# An antibody Fv against a DUF2203 domain-containing protein

The target was a DUF2203 domain-containing protein from an Omnitrophica bacterium.

Target sequence: MNQLKTFTVEEANRLIPKLTEKVTEIQRLQQEILTKEVEIDALELVSAKGREKKPPRELAEEIEVYQECVDRYDSLIDEIYKMGCFLKDAEAGLVDFYAVYQGRVVYFCWKLGEERVGFWHEVGRGYAYREPLLQEGEKESSG

Starting heavy and light chains, with numbering sequential along each chain: VH: EVQLVESGGGLVQPGKSLKLSCEASGFTFRLASMHWVRQAPGRGLESVAYIRFLKIDKKYADAVKGRFTVSRDNAKNLLFLQMNILKSEDTAMYYCARIHGQDDYWGQGTMVTVSS VL: DIQMTQSPSSLPASLGDRVTINCQASQDIDEKLNWYQQKPGKAPKLLIYYANPLKDGVPSRFSGSGSGRDSSFTISSLESEDIGSYYCQQSDSPPYTFGPGTKLEIK

The predicted pose of the binder on its target:
């Protein structure tokens, strides 16, 4: 309702290879950004304590590389949201999808490293409260 | 637990300066773009300043450009707002905030009153 | 700076009503829009980010939609704890500007 995009398990599963690629790269960029921030802080400290009144050329170049990493990091997060998915925790690799389950709107829940969507949780709750989707498969198997 | 704690507010005369601080904990501060947001009594929310991870990557609202400077100390998890040439219209509760998708955290604010 | 407008400015409603608040940006912001609730004397609380996902812990009676310049926020069945002010905020281009707010009151 009102343009809410919801996913079936199959629709969400089709995105997992692309999500795996993007979230993995997001995590790599997080580590690169942390490394660059440490390097830039060290260069700024040396520049501030030395004779130099302006940042050295090396510092300016490192800042530019850092900004490119941050821009790519932001772009990947934006791409995930444009796929209709919600990156809930980049470090843990948690992605939620709106879904209709047992007659109501919930989140399907996926974590980086899981081959498929196998869990759900209520919209008002998070990852710690997720439940297996096997109840639907169990009913069909029993039938 | 994420916490943002502002300090440094108070009563100040027009034309004077004041420096606000915000201490952050419970998240990776140096990977967080940060915001200062203010709210005059009985009024709406107004963005004031933005700083990305680097100290030089900053943006300001038009009303404060040239008077306010945002800065950060990533080693100490501190965010700052230097407010110069204060005016009565700068009277507001000042919030320190992290605003990025679901990563959205606000302090309780520090009150700045600019009064003659 | 991106200008944000918001309507209505004041919204009296009864418990159980469906409530809708509209927000418009001065330029295309895609889906980069947040909705906040603010109680008197408290910091704002994020309800919705990127136009429609709910922040964890936010009840499912809240919903949002929109893209481009126009967005809307809906409470499907108003509860007494929903009294307060509501703000949209664009998150496309810093500084992230807010709408002027909507004061929601129970009649």

All structures and binding effects reported here were predicted by a model and are not experimental findings.

## Light CDR1, heavy CDR3 and their surroundings

The first candidate carried light E31L in CDR1. The starting design had no reliable pose, so no contacts could be assigned to light Glu31. Predicted binding was stronger, and the candidate became the reference against which subsequent substitutions were judged. The leucine made no consistent contact with the target, leaving the gain unexplained.

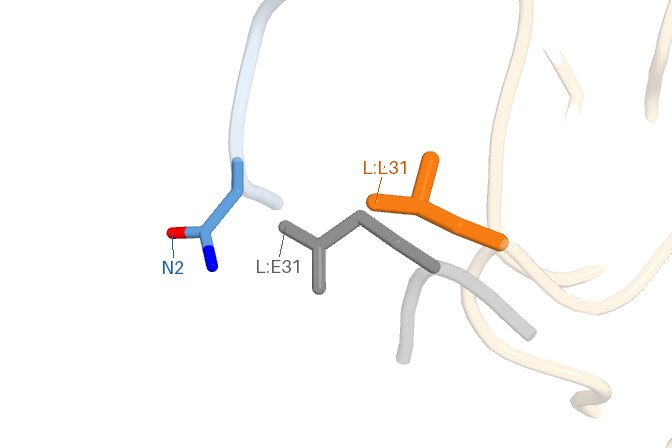
Light E31L is shown with target Asn2, with the old side chain in gray, the new one in orange and the target in blue. Only one of the repeated predictions is pictured each time, with dashes for its possible hydrogen bonds; the discussion ignores those that don't recur across predictions.

Heavy Q102R replaced a CDR3 glutamine that hydrogen-bonded to the backbone of target Lys88. This made predicted binding much weaker, and the substitution was dropped. The complex could no longer be placed reliably, so any explanation was tentative, but a positive charge may have been unwelcome beside the lysine.

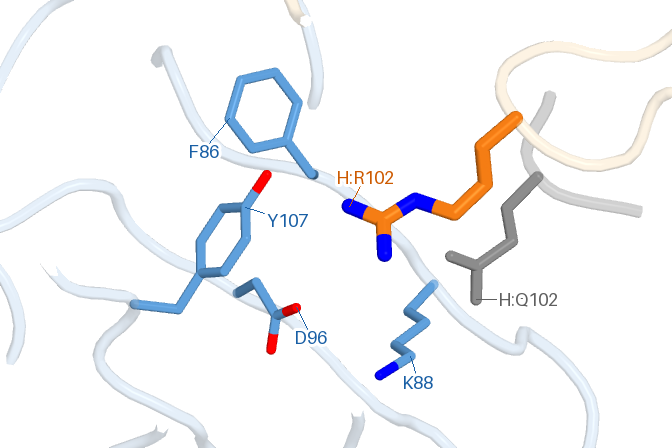
Heavy Q102R is shown with target Phe86, Lys88, Asp96 and Tyr107.

The next candidate combined heavy I56T, heavy H100F and light Y49F. Heavy Ile56 had rested against target Ile63, heavy His100 had grazed target Ile77, and light Tyr49, a framework residue, had lain against target Lys88. Predicted binding was stronger, and all three substitutions entered the reference.

Heavy Thr56 had no lasting contact, but heavy Phe100 packed against target Ile77, and light Phe49 reached target Tyr81 as well as Lys88. Elsewhere, heavy Thr28 gained a hydrogen bond to target Glu91, heavy Phe53 met target Tyr66, and heavy Gln102 settled against target Lys88. Better nonpolar packing was a plausible cause, although this comparison could not apportion the credit.

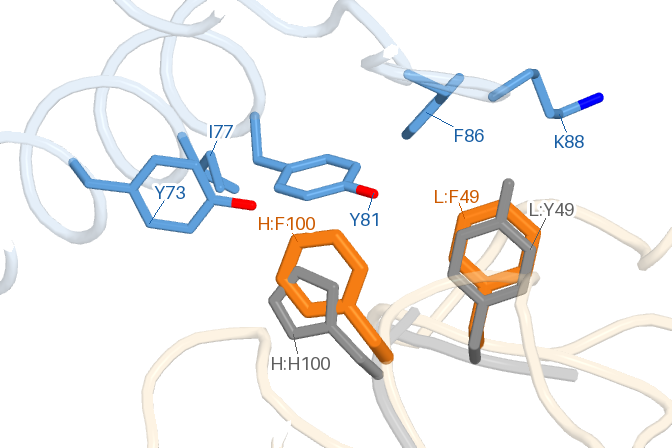
Light Y49F and heavy H100F are shown with target Tyr73, Ile77, Tyr81, Phe86 and Lys88.

Heavy Q102R was then tested in the new reference, where the glutamine lay against target Lys88. The result was much weaker predicted binding, and the glutamine stayed. The arginine formed a salt bridge with target Asp96 and still contacted Lys88, but brought its own positive charge close to that lysine. The salt bridge from heavy Arg30 to target Glu37 disappeared, as did the contact between heavy Phe53 and target Tyr66. Repulsion and disturbed packing apparently outweighed the new ion pair.

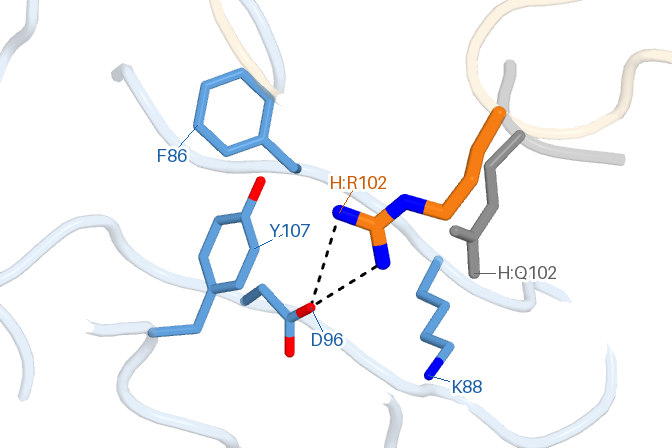
Heavy Q102R is shown in this background with target Phe86, Lys88, Asp96 and Tyr107.

Heavy F100H restored the original histidine in place of the phenylalanine that packed against target Ile77. Predicted binding was weaker, so the phenylalanine was retained. The histidine only brushed Ile77, suggesting that this aliphatic side chain was better matched by a larger, nonpolar ring. The reversal isolated one part of the earlier triple substitution and supported a contribution from heavy Phe100.

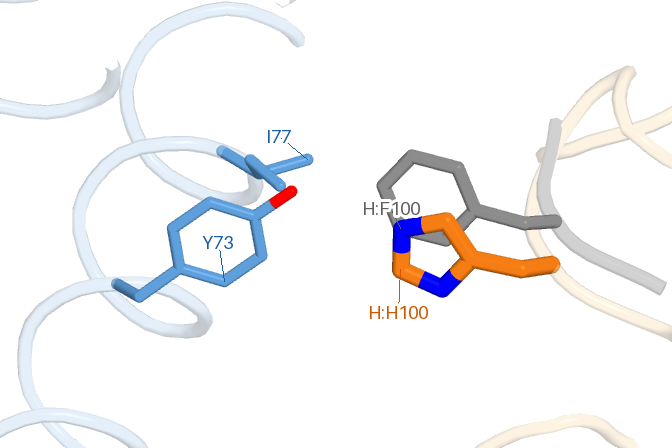
Heavy F100H is shown with target Tyr73 and Ile77.

## The CDR2 loops

Light Y50A removed a CDR2 tyrosine that hydrogen-bonded to target Asp78 and lay against target Tyr81. The candidate showed weaker predicted binding and was set aside. Alanine made only marginal contact with Tyr81, and heavy Leu54 also lost its contact with target Ile40. The tyrosine probably suited this site because it offered both a hydroxyl for the carboxylate and a ring for the aromatic neighbor.

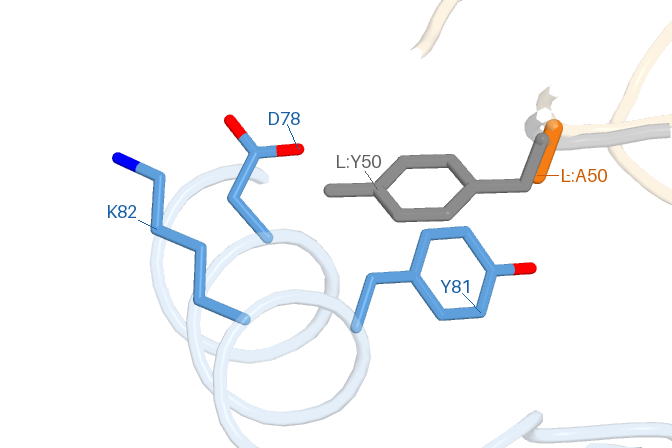
Light Y50A is shown with target Asp78, Tyr81 and Lys82.

In the same loop, light P53A replaced a proline that contacted Phe86 and Tyr98 on the target's strands. Predicted binding was stronger, and this candidate became the reference. The alanine kept only the Phe86 contact, but the neighboring light Leu54 gained a backbone hydrogen bond to target Lys88. Heavy Gln102 hydrogen-bonded to the backbone of that lysine, and light Ser60 met target Val123. Removing the proline's constraint may have let the loop fit more closely along the strands.

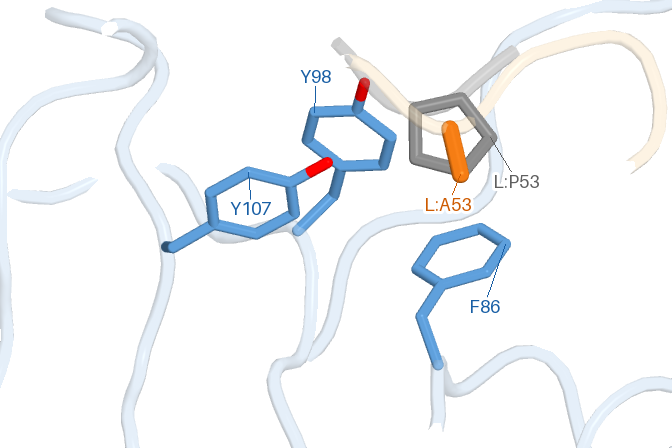
Light P53A is shown with target Phe86, Tyr98 and Tyr107.

Heavy L54S altered a CDR2 leucine that packed against the helical target residues Ile40, Ile63 and Tyr66, and whose backbone hydrogen-bonded to Tyr66. With serine, predicted binding was weaker, and the reference was unchanged. Only the packing against Tyr66 remained, and the backbone hydrogen bond from light Leu54 to target Lys88 was also lost. A small polar side chain was probably unable to cover this hydrophobic patch.

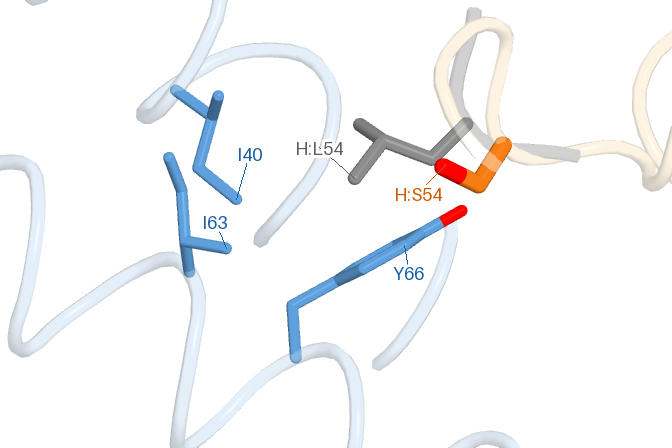
Heavy L54S is shown with target Ile40, Ile63 and Tyr66.

Light K55Y changed a CDR2 lysine that had no persistent target contact. Predicted binding became much weaker, and the lysine was kept. The tyrosine made no persistent contact either, yet the pose shifted. New packing appeared, including light Phe49 against target Phe86 and light Tyr50 against target Lys82. Meanwhile, heavy Arg30, Phe53 and Gln102 lost their respective interactions with target Glu37, Tyr66 and the Lys88 backbone. The effect appeared indirect, and the contacts did not reveal its origin.

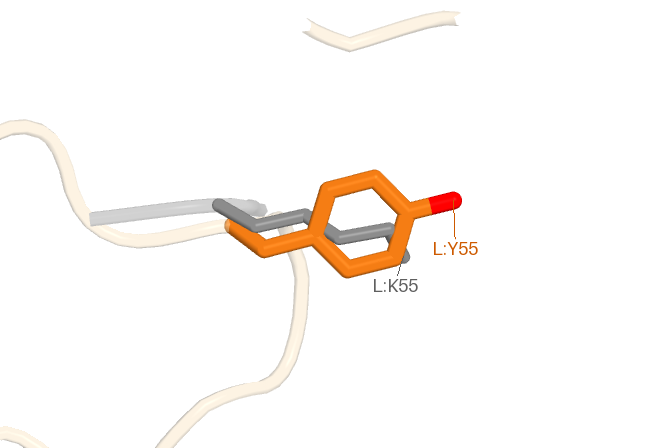
Light K55Y is shown with the old binder overlaid on the new pose and no target residue near enough to be drawn.

Another candidate combined heavy L54S, heavy Q102Y and light K55Y. In the reference, heavy Leu54 covered target Ile40, Ile63 and Tyr66, heavy Gln102 packed against target Lys88 and bonded to its backbone, and light Lys55 had no regular partner. The combination gave much weaker predicted binding and was not carried forward.

In a shifted pose, heavy Ser54 contacted and hydrogen-bonded to target Tyr66, heavy Tyr102 touched target Lys88 without the backbone bond, and light Tyr55 remained unengaged. Heavy Thr28 and Arg30 lost their polar links to target Glu91 and Glu37, while heavy Phe53 moved from target Tyr66 to Tyr73. Heavy L54S and light K55Y had each been unfavorable alone, so the loss could not be assigned to heavy Q102Y.

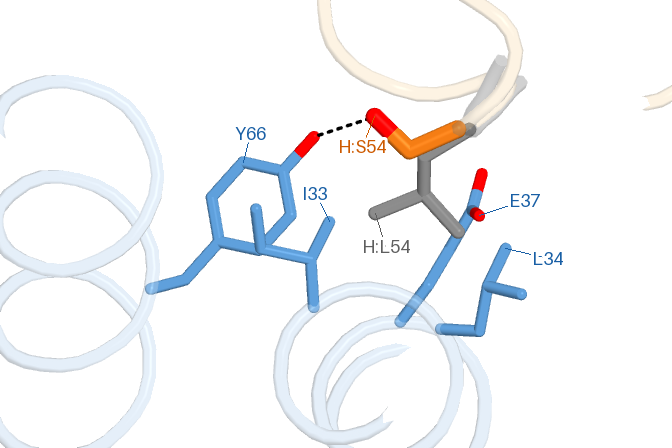
Heavy L54S is shown with target Ile33, Leu34, Glu37 and Tyr66, with the old binder overlaid on the new pose.

Light Y50W put a larger ring in place of the tyrosine that bonded to target Asp78 and packed against target Tyr81. Predicted binding was much weaker, and tyrosine remained in the reference. The tryptophan contacted both residues but made no hydrogen bond to Asp78, and light Leu54 lost its backbone bond to target Lys88. Together with the alanine result, this suggested that the site needed tyrosine's hydroxyl and shape, and that extra bulk could disturb the loop.

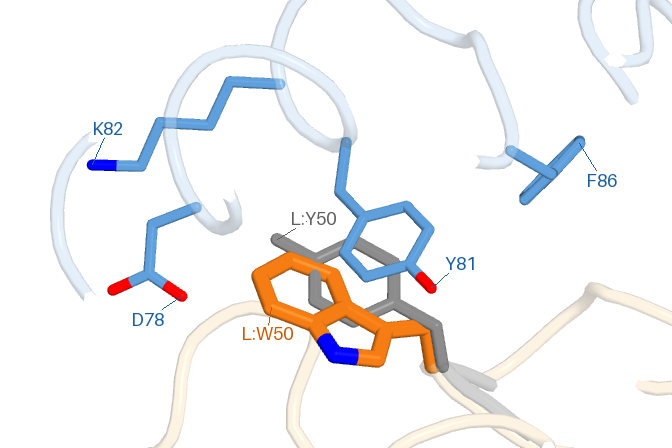
Light Y50W is shown with target Asp78, Tyr81, Lys82 and Phe86.

## Heavy CDR3 with the surrounding loops

Heavy L54S and heavy Q102Y were next paired with light K32F. The heavy-chain substitutions again removed the leucine on the target's Ile40, Ile63 and Tyr66 patch and the glutamine at target Lys88. Light Lys32, in CDR1, had formed a salt bridge with target Asp78. This candidate had much weaker predicted binding and was discarded.

The pose moved, leaving heavy Ser54 only skimming target Gln67 and Val70. Heavy Tyr102 contacted target Phe86 and Leu87 and bonded to the Leu87 backbone, while light Phe32 lay against target Tyr81 and Lys82. Heavy Thr28 and Leu31 lost contact with target Glu91 and Leu34, respectively. The new aromatic contacts apparently failed to compensate for the lost salt bridge and hydrophobic packing, although the individual effects were unresolved.

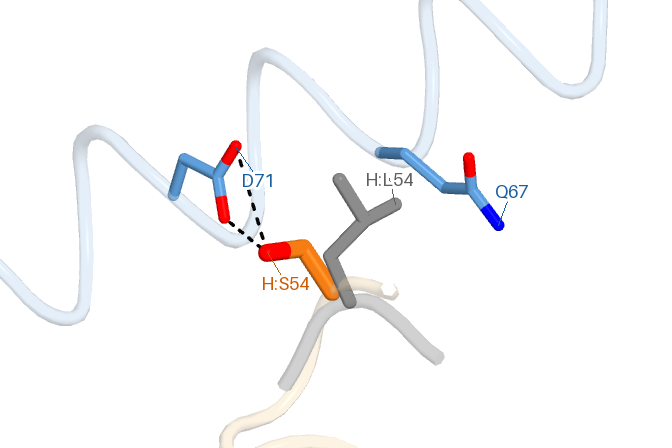
Heavy L54S is shown with target Gln67 and Asp71, with the old binder overlaid on the new pose.

A related candidate carried heavy Q102Y, light K32F and light D92K. Heavy Gln102 and light Lys32 had engaged target Lys88 and Asp78, respectively, whereas light Asp92 in CDR3 had no stable contact. Predicted binding was again much weaker, and none of the substitutions was adopted.

Heavy Tyr102 lay against target Leu87 and Lys88, light Phe32 lay against target Asp78 and Lys82, and light Lys92 found no steady partner. Heavy Arg30 and Phe53 lost target Glu37 and Tyr66, and light Phe49 exchanged target Tyr81 for Phe86. Trading a hydrogen bond and a salt bridge for packing alone may have been costly, but no single substitution could be blamed.

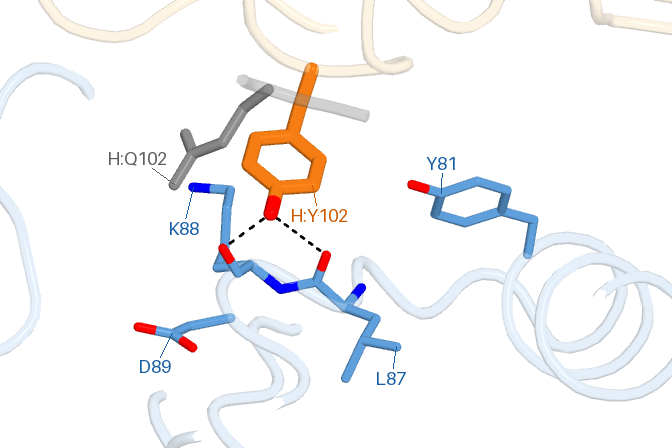
Heavy Q102Y is shown with target Tyr81, Leu87, Lys88 and Asp89.

## Light-chain aspartates and heavy CDR2

Light D56E lengthened a CDR2 aspartate that formed a salt bridge with target Lys88, sat near the like-charged target Asp96 and packed against target Arg125 and Gly126. The substitution led to much weaker predicted binding and was rejected. The glutamate lost the salt bridge and only grazed target Gly124, Arg125 and Gly126. The hydrogen bonds from heavy Gln102 and light Leu54 to target Lys88 also vanished, as did the contact between light Ser60 and target Val123. Because the charge was unchanged, side-chain length was the likely problem.

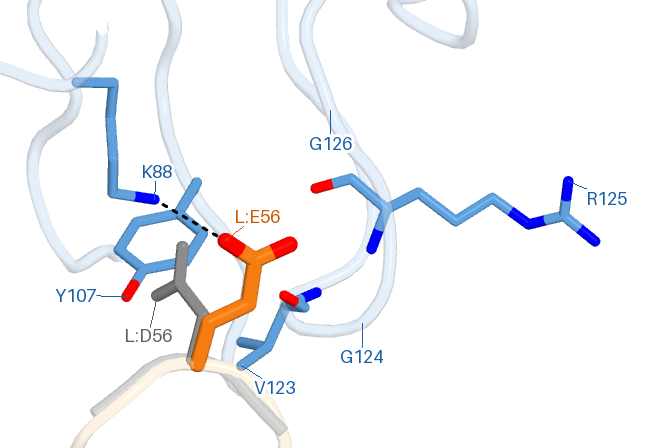
Light D56E is shown with target Lys88, Tyr107 and the Val123 to Gly126 loop, with the old binder overlaid on the new pose.

Heavy F53A removed a CDR2 ring that packed against target Ile33, Tyr66 and Val70. Predicted binding was much weaker, so the phenylalanine stayed. Alanine made only glancing contact with target Glu37 and Tyr66, and light Leu54 lost its backbone bond to target Lys88. The ring probably served as a hydrophobic anchor on the helices that a methyl group could not replace.

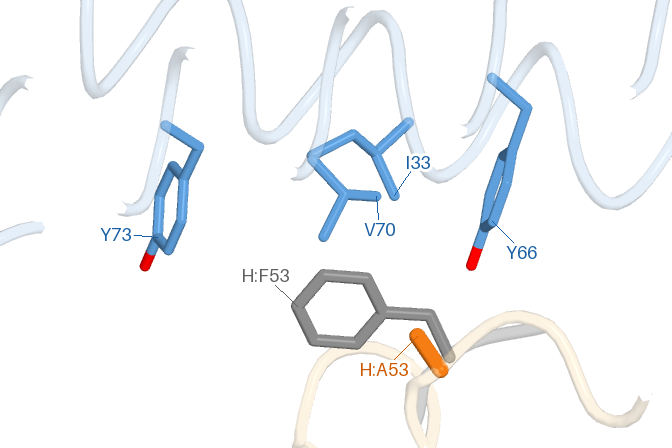
Heavy F53A is shown with target Ile33, Tyr66, Val70 and Tyr73.

Light D30E extended a CDR1 aspartate that formed a salt bridge with target Lys82 while lying close to the like-charged target Asp78. Predicted binding was essentially unchanged, and the reference was retained. The glutamate preserved both the attraction and the repulsion, suggesting that this site tolerated either length of acidic side chain.

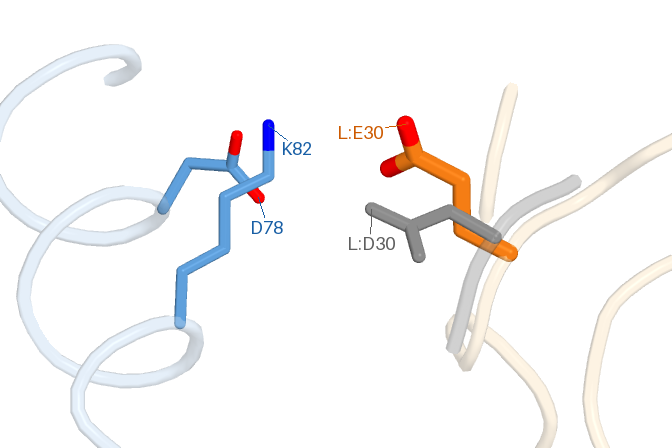
Light D30E is shown with target Asp78 and Lys82.

## The resulting interface

The best design was the reference established by light P53A, which also carried light E31L, light Y49F, heavy I56T and heavy H100F. Its predicted binding was much stronger than that of the starting design, and its interface was modelled with confidence.

Its heavy and light sequences were: VH: EVQLVESGGGLVQPGKSLKLSCEASGFTFRLASMHWVRQAPGRGLESVAYIRFLKTDKKYADAVKGRFTVSRDNAKNLLFLQMNILKSEDTAMYYCARIFGQDDYWGQGTMVTVSS VL: DIQMTQSPSSLPASLGDRVTINCQASQDIDLKLNWYQQKPGKAPKLLIFYANALKDGVPSRFSGSGSGRDSSFTISSLESEDIGSYYCQQSDSPPYTFGPGTKLEIK

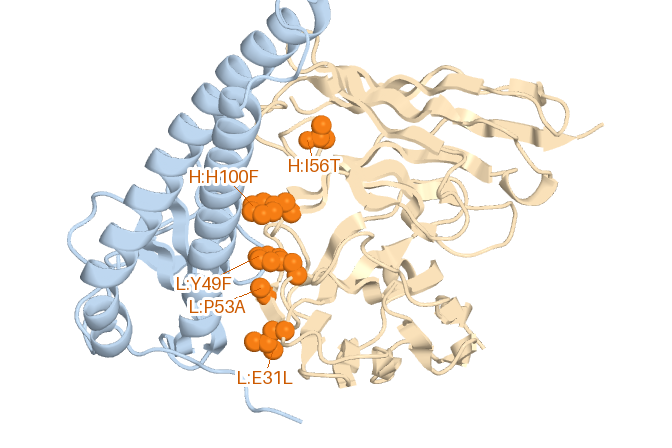
The whole final complex is shown with the target in pale blue, the binder in pale orange and the side chains that differ from the start as orange spheres.

On the target's helices, the predictions favored large hydrophobic side chains: heavy Phe53 against Ile33, Tyr66 and Val70, heavy Leu54 against Ile40, Ile63 and Tyr66, and heavy Phe100 against Ile77. Heavy Arg30, Arg52 and Lys55 complemented these with salt bridges to target Glu37, Asp74 and Asp41, respectively, although those positions were never varied. Around target Asp78, Tyr81 and Lys82, the preferred design had tyrosine at light 50 and accepted either acidic residue at light 30. It also kept the salt bridge from light Lys32, which was never tested alone.

Near target Lys88 and the adjoining strands, the predictions favored precise fit: neutral glutamine at heavy 102, the short aspartate at light 56, and alanine over proline at light 53, beside a backbone that hydrogen-bonded to the target. They argued against arginine at heavy 102, smaller or more polar replacements for the hydrophobic anchors, alanine or tryptophan at light 50, and glutamate at light 56. They also disfavored tyrosine at light 55, even though that position made no steady contact with the target.